A glutamine, set between a phenylalanine and a leucine, places a polar side chain in a hydrophobic stretch of one strand of the target, a spore coat protein U domain-containing protein from Rhizobacter sp. Root1221.

Target sequence: MTTTQRAVSTALALGALLGVQGSACAASTTVHASICVAEDIIPATDLARGIDGLTNKSSETAYIACPIVRSKDPSAAGMHAFVSGFVPNGTLWCTLWSAKKSGGAIGQAFNFTGPGTFQLGNFLSQAEMPWQSVQSVECSLPPNAQLFNITVIL

The starting design is a 73-residue minibinder: SKRRSPAQQRAINLDNLRQIAAQMKAKGVSEAMIRAILEIMLRFAAENIMPDAFPDVRQGKFGAVDEILKEIQ

Co-folded model of the target and the binder:
Amino acid sequence: MTTTQRAVSTALALGALLGVQGSACAASTTVHASICVAEDIIPATDLARGIDGLTNKSSETAYIACPIVRSKDPSAAGMHAFVSGFVPNGTLWCTLWSAKKSGGAIGQAFNFTGPGTFQLGNFLSQAEMPWQSVQSVECSLPPNAQLFNITVIL
Amino acid sequence: SKRRSPAQQRAINLDNLRQIAAQMKAKGVSEAMIRAILEIMLRFAAENIMPDAFPDVRQGKFGAVDEILKEIQ
């Protein structure tokens, strides 16, 4: 009786170790930052889209929104979003948003102060992504800052 | 031409991951899923963004994740 329960527990522990390596099935999708669009107050011509991403070419802070497209609802692990880019000077501020079907939104912020390349992000819990909610990353880009990509893990 | 050293880039990236891992744990995300998320993001950083900061990850070694998970216990 005790020996049998220990043998079962040992087998489960070994399975958990192998399962941890196999949980690379957590799916990620990386999209080019050209998917981001300027918010209404900045002319689109001040944002440069190139092979390596999106650059704020203006002398002022640019505000952009990057839609997140997903094919399924989140599990209990929620949804993670990470942004990579480069900030030559100043501070980039981003918010990972979840907007409800009926209106209203919840945001999870993150920031990076240059100079340098970064990969930073945040996450939304399953409860923060109710049925039919939509998600986006909104960023304030200081002059000459670049966004390369957005990575979503669901 | 300003750039941070690989060690500084590593520290900034890992600090963000620590904060995210702690938030995930506080919201009840399983340790196995937290580990999977951290490994995905470090692998991406090592391969695409800051390869000199994560030579260990490029060799498939995730000791930094083990350290983060121990710290948020």
């Amino acid at each position: 009786m005790t020996t049998t329960q220990r043998a079962v527990s040992t087998a489960l522990a070994l399975g958990a170790l192998l399962g941890v390596q196999g949980s690379a099935c957590a799916a990620s999708t990386t999209v080019h930052a050209s998917i981001c669009v300027a918010e209404d107050i900045i002319p689109a011509t001040d944002l440069a889209r190139g092979i390596d991403g999106l650059t704020n070419k203006s002398s002022e802070t640019a505000y952009i929104a990057c839609p997140i497209v997903r094919s399924k609802d989140p599990s209990a692990a929620g949804m993670h979003a990470f942004v990579s880019g480069f900030v030559p000077n100043g501070t980039l501020w981003c918010t990972l948003w979840s907007a409800k079907k009926s209106g209203g939104a919840i945001g999870q912020a993150f920031n990076f102060t240059g100079p340098g390349t970064f990969q930073l992000g945040n996450f939304l819990s399953q409860a923060e992504m109710p049925w039919q909610s939509v998600q986006s990353v909104e960023c304030s880009l200081p002059p000459n800052a670049q966004l390369f990509n957005i990575t979503v893990i669901l | 031409s300003k750039r941070r050293s690989p060690a500084q880039q590593r520290a900034i990236n890992l600090d963000n991951l620590r904060q995210i891992a702690a938030q995930m744990k506080a919201k009840g995300v399983s340790e196995a899923m937290i580990r999977a998320i951290l490994e995905i993001m470090l692998r991406f950083a090592a391969e695409n963004i800051m390869p000199d900061a994560f030579p260990d990850v490029r060799q498939g070694k995730f000791g930094a994740v083990d350290e983060i998970l121990k710290e948020i216990q």

All structures and outcomes here are computed, with a prediction rather than an experiment deciding how each design fares. Substitutions are always in the binder, and each design is compared with the parent sequence, meaning the best one so far.

The first design, I12L/Q23P, alters helix 1. Neither original residue has assignable contacts, because the starting binder cannot be placed reliably on the target. It scores below the parent sequence and is still unplaced. Proline may disrupt the helix, but its effect cannot be separated from the leucine's.

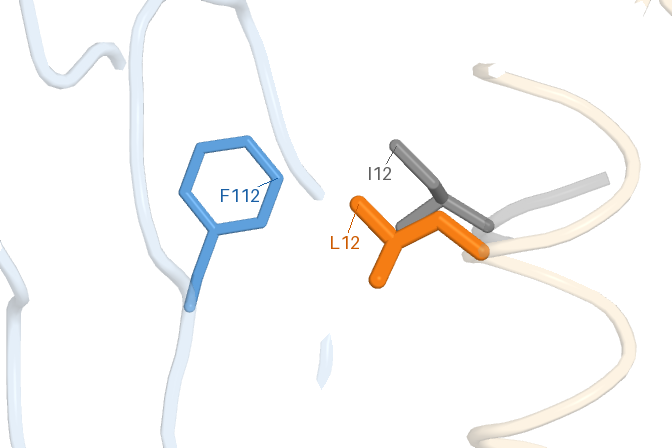
I12L near target F112, with the old side chain gray, the new one orange and target residues blue. Each close-up shows one of several predicted models, with close polar atoms joined by dashes; some don't hold up in repeat predictions, and the text doesn't count them.

K27D/R35L/I37H changes one position in helix 1 and two in helix 2, again with no known contacts to lose. The modelled interaction gets weaker. No dependable binding arrangement emerges, so contacts cannot explain the decline.

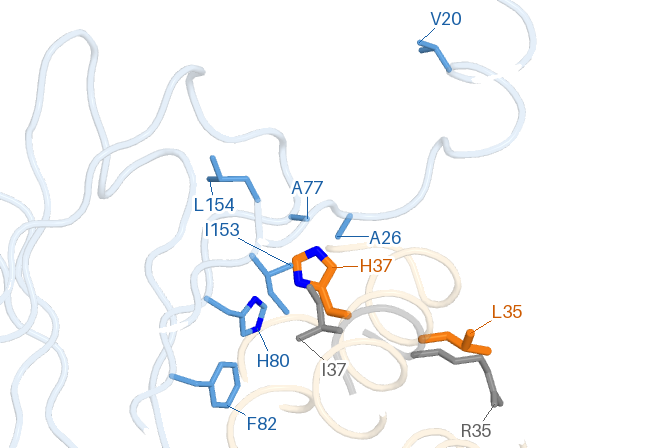
I37H and R35L with target A26, A77, H80, F82 and I153.

N13L replaces a helix 1 amide, whose partners are likewise undefined, with a hydrophobic side chain. This design is predicted to bind more tightly and becomes the parent sequence. The binder now takes a defined position, although L13 only grazes target Q119. So little contact hardly explains the gain; leucine, a better helix former than asparagine, may instead steady helix 1.

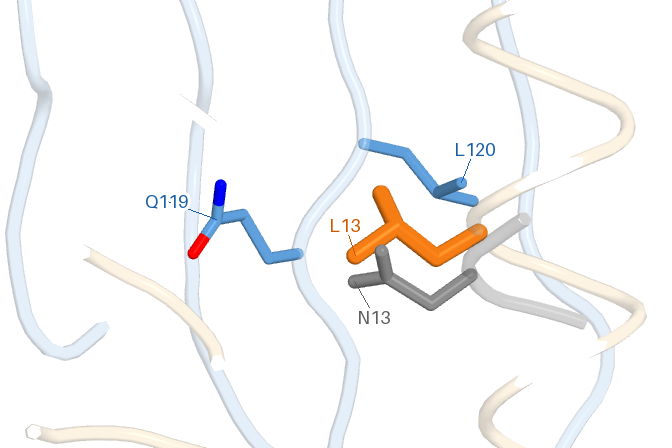
N13L beside target Q119 and L120.

N16V/A45T touches both helices. Binder N16 rests on target L120 and hydrogen-bonds to the backbone of G121, while A45, in helix 2, lightly meets target Q119. The pair is predicted to be very damaging, and the binder's placement becomes uncertain. Valine cannot make the side-chain hydrogen bond, and both new residues are beta-branched, which helices tend to disfavor. Either could be responsible.

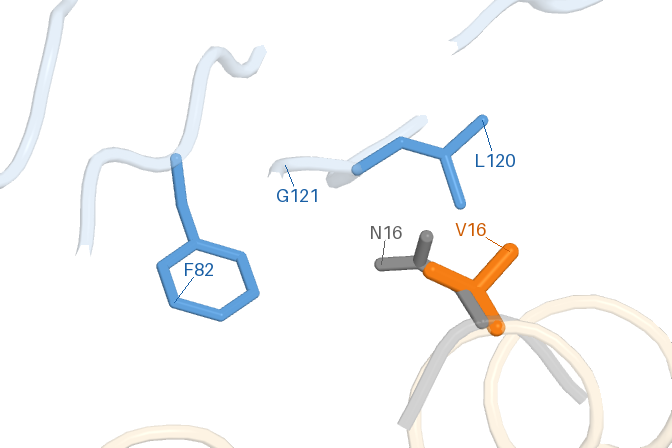
N16V, overlaid on the parent complex, with target F82, L120 and G121.

In R4A/N16S/M41I, the same asparagine changes with two other contact residues. Binder R4, in the N-terminal loop, lies against target F112 and bonds to the backbone of T113 and P115. M41, in helix 2, covers target F82 and bonds through its own backbone to Q119. The design scores far below the parent sequence, with no reliable docking. Alanine and serine may be too short to keep the old hydrogen bonds, though no substitution is isolated.

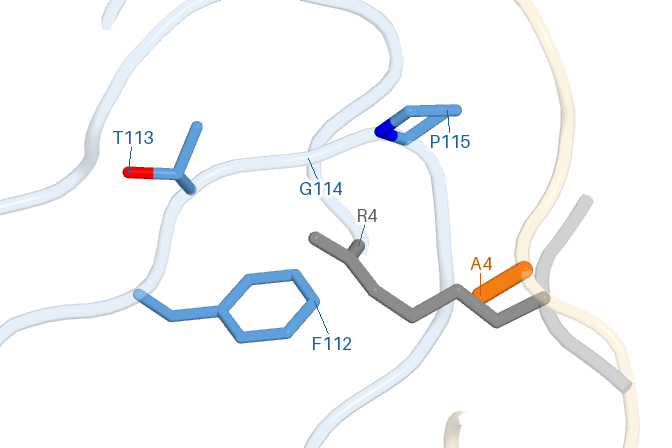
R4A with target F112, T113, G114 and P115.

I12L/K27H alters two helix 1 residues: I12 leans on target F112, and K27 forms a salt bridge with target E128. Predicted binding is much weaker, and the complex is no longer well defined. Histidine is shorter than lysine and mostly neutral, so it probably gives up the salt bridge, while leucine's different branching may fit F112 less well.

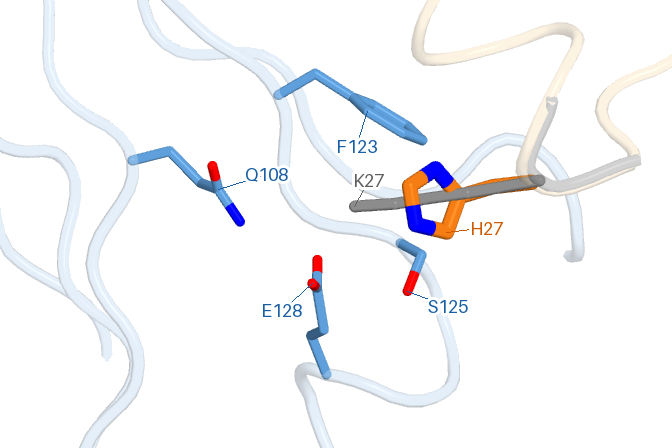
K27H, overlaid on the parent complex, with target Q108, F123, S125 and E128.

I12V/A45L shortens the residue against target F112 and enlarges the one at the edge of target Q119. The modelled interaction weakens, leaving no trustworthy placement. Lost packing at binder position 12 and crowding at position 45 are both plausible causes.

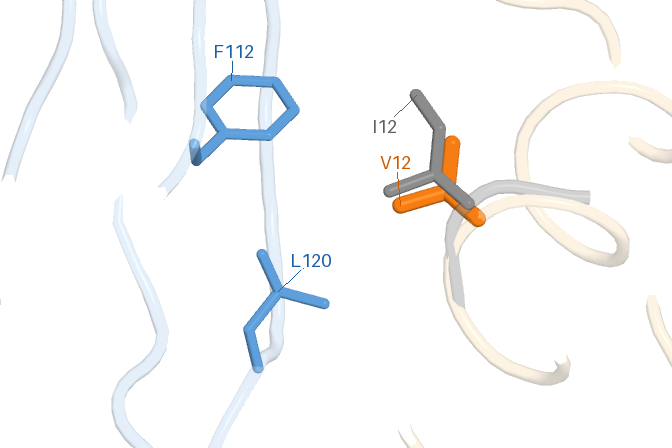
I12V beside target F112 and L120.

K27E alone reverses the charge of the lysine paired with target E128. It is predicted to be strongly damaging. The binder has no settled position from which to read new contacts, but repulsion between the two glutamates is a likely reason.

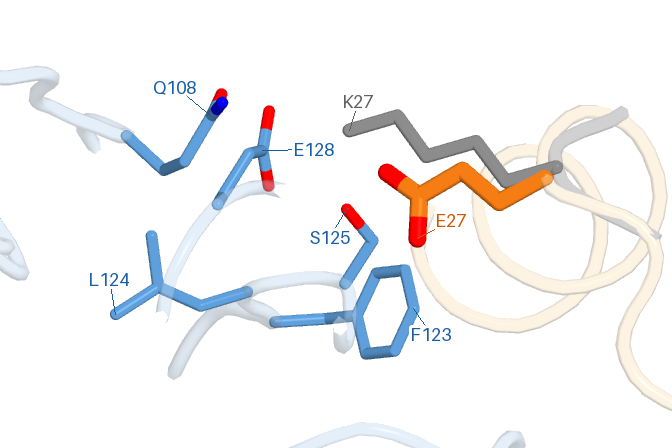
K27E, overlaid on the parent complex, near target F123, S125 and E128.

F44M exchanges a helix 2 ring that rests on target T30 for a flexible chain. The substitution is predicted to be tolerated, with essentially no change, and is not carried forward. M44 lies against target T151, and binder Q23 gains contact with target F123. These contacts may offset the loss of the ring.

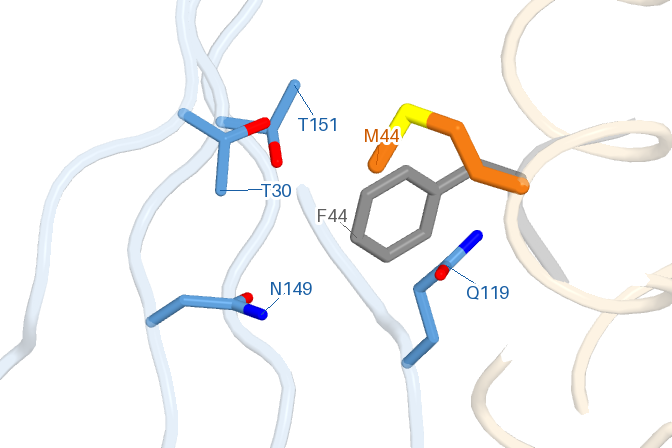
F44M among target T30, Q119, N149 and T151.

R3N/K27W/A45S replaces a loop arginine that skims target P115 and T117, the lysine paired with target E128, and the alanine by target Q119. It scores far below the parent sequence and cannot be positioned with confidence. Loss of the positive charge at position 27 would fit the histidine and glutamate results, although the other substitutions may contribute.

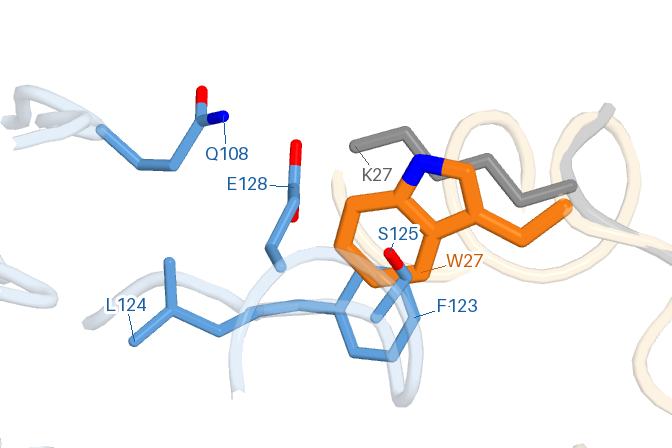
K27W, overlaid on the parent complex, near target Q108, F123 and E128.

M41T/F44H puts more polar residues on neighboring turns of helix 2, where M41 contacts target F82 and Q119 and F44 contacts target T30. The modelled interaction gets much stronger, and both substitutions join N13L in the parent sequence. T41 keeps the packing on F82 and the bond from its backbone to Q119. H44 also meets F82 and hydrogen-bonds to target S28, while binder I20 gains contact with target H80. Smaller polar side chains may let the helices settle closer to strands that mix aromatic and polar residues. The credit belongs to the pair.

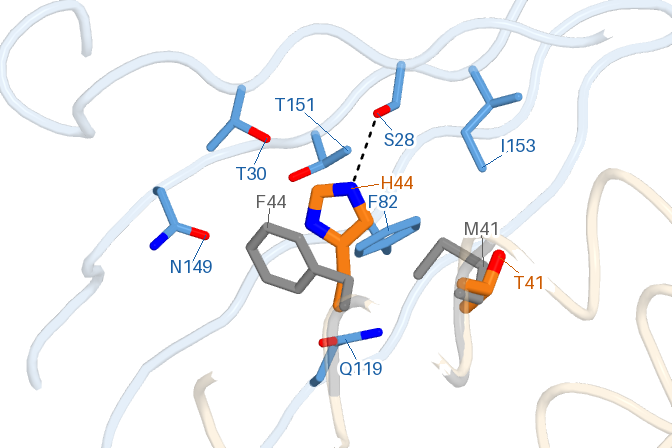
M41T and F44H with target S28, T30, F82, Q119 and T151.

R3E/R4K/Q23K alters the N-terminal loop and helix 1. In the parent sequence, R3 just reaches target P115, R4 engages target F112, T113 and P115, and Q23 hydrogen-bonds to target N122. The combination is predicted to be advantageous, and all three are kept.

Binder E3 now lies against target P115 and G116. K4 stays on target F112, bonds to the backbone of T113 and G114, and pairs backbone to backbone with P115. K23 bonds to target Q108 as well as N122, and H44 gains a bond to target Q119. A closer fit along the target's loop and the added hydrogen bonds may explain the gain. It comes despite the loss of binder V29's contact with F123, M33's with A24 and K27's salt bridge with E128, so that bridge appears dispensable in this background.

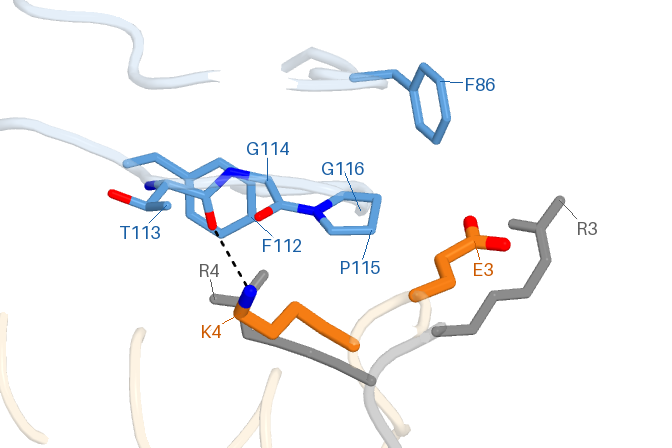
R3E and R4K along target F112, T113, G114, P115 and G116.

S1T adds a methyl group to the binder's first residue, which brushes target G114 and P115. The design scores about level with the parent sequence and is not adopted. T1 sits more fully on P115, but a contact at a presumably mobile chain end may be worth little.

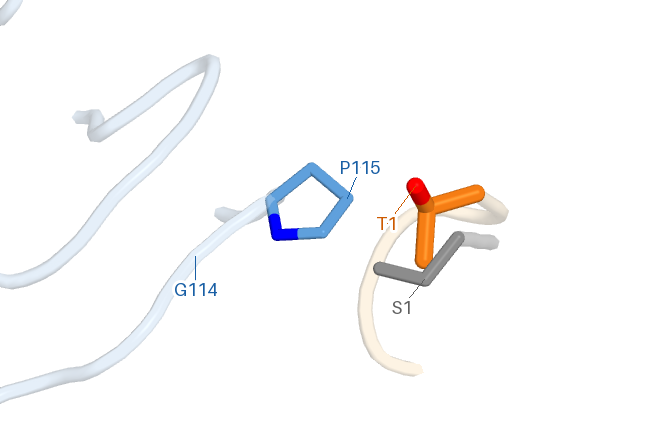
S1T beside target G114 and P115.

A45L, now on its own, enlarges a residue whose backbone hydrogen-bonds to target Q119. The design is predicted to bind far more weakly. L45 presses against Q119 in place of that bond, and the bonds from binder T41 to Q119 and from binder K4 to G114 disappear too. Leucine probably crowds the glutamine and shifts the binder. A need for alanine's small size would also fit the earlier designs containing threonine, leucine or serine here.

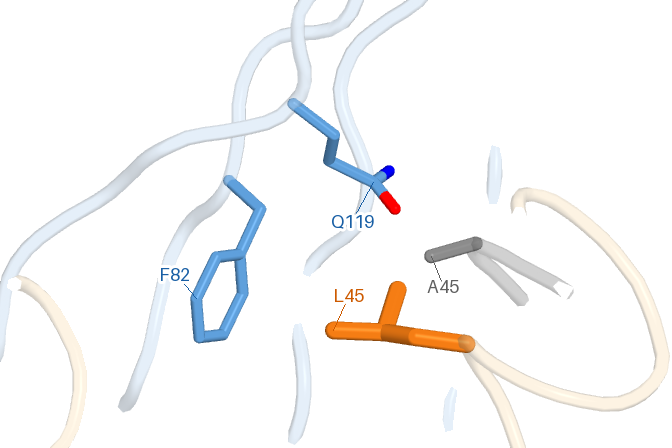
A45L with target F82 and Q119.

K2N/A45L makes the same substitution beside target Q119 and also replaces a loop lysine in faint contact with target P115. The modelled interaction gets much weaker, and no reliable arrangement remains. A45L could account for the decline by itself, so little can be said about K2N.

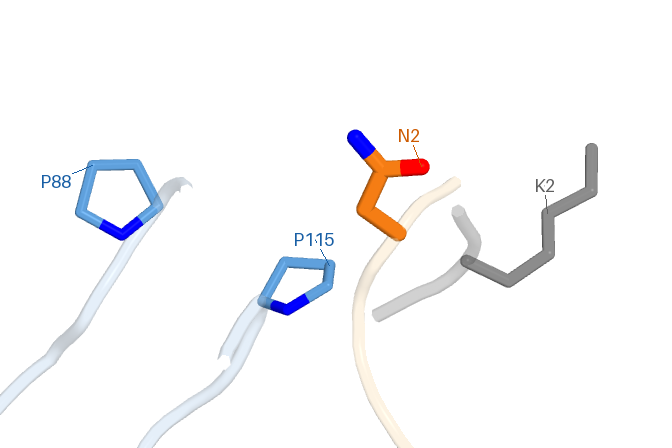
K2N, overlaid on the parent complex, with target P88 and P115.

K4F/L13F/I20A changes the lysine that holds target residues F112 to P115, the leucine grazing target Q119 and L120, and the isoleucine against target H80 and N122. Together they are predicted to be severely damaging, and the binder loses its defined position. Phenylalanine cannot supply lysine's side-chain hydrogen bonds, a ring at position 13 may crowd the interface, and alanine probably leaves a gap. Their shares are unknown.

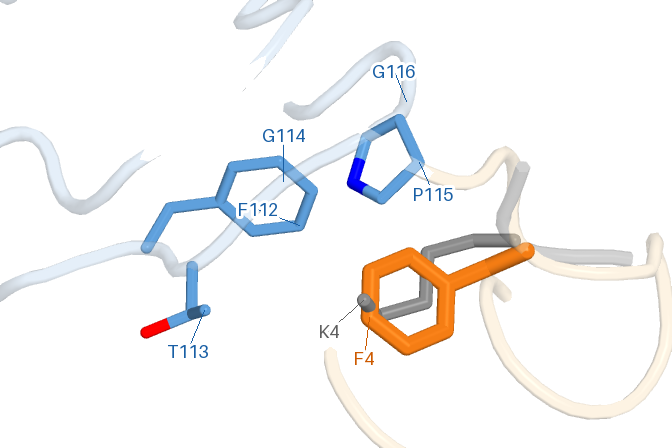
K4F, overlaid on the parent complex, along target F112 to G116.

M24T/I40A/I49K replaces three hydrophobic binder residues: M24 on target F123, I40 on target A26 and I153, and I49 on target S84. The design scores far below the parent sequence, with its placement unresolved. Lost nonpolar packing is a likely cause, perhaps compounded by bringing a charge into the interface at position 49.

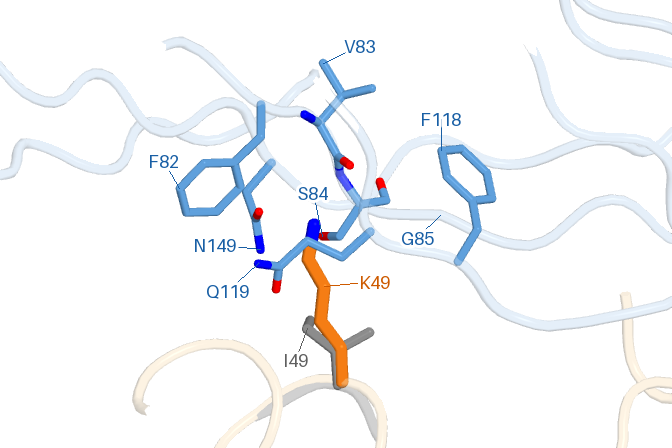
I49K near target F82, S84, F118 and Q119.

The best design overall carries R3E/R4K/N13L/Q23K/M41T/F44H. It is predicted to bind far more tightly than the start, with a confidently modelled interface.

Its sequence is: SKEKSPAQQRAILLDNLRQIAAKMKAKGVSEAMIRAILEITLRHAAENIMPDAFPDVRQGKFGAVDEILKEIQ

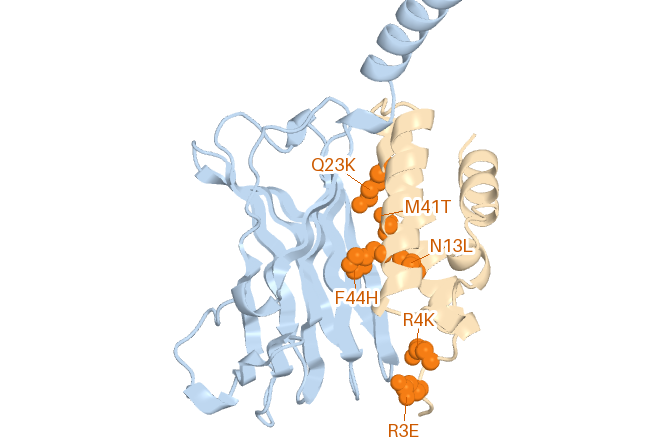
The whole complex, with the target pale blue, the binder pale orange and side chains that differ from the start as orange spheres.

The predictions favor a binder that brings helix 2 close to target Q119 and F82. That means alanine at binder position 45 and compact polar residues, threonine with histidine, at 41 and 44. The backbone at 41 and 45 and the histidine can then all hydrogen-bond to the glutamine. Around this center, hydrophobic binder residues cover the target: I12 on F112 and L120, I20 and I37 on H80, M24 on F123, I40 on A26 and I153, and I49 on S84. Leucine is favored over asparagine at position 13 despite its slight contact.

Polar binder side chains complete the modelled interface, with K4 reaching the target's backbone at T113 and G114, N16 its backbone at G121, and K23 reaching Q108 and N122. Support for these, as for the surrounding hydrophobic contacts, comes from modelled structures and combined substitutions. The clearest things to avoid, each tested alone, are leucine's bulk at position 45 and a negative charge at position 27, near target E128. Removing several hydrogen-bonding or packing side chains at once is also predicted to be costly.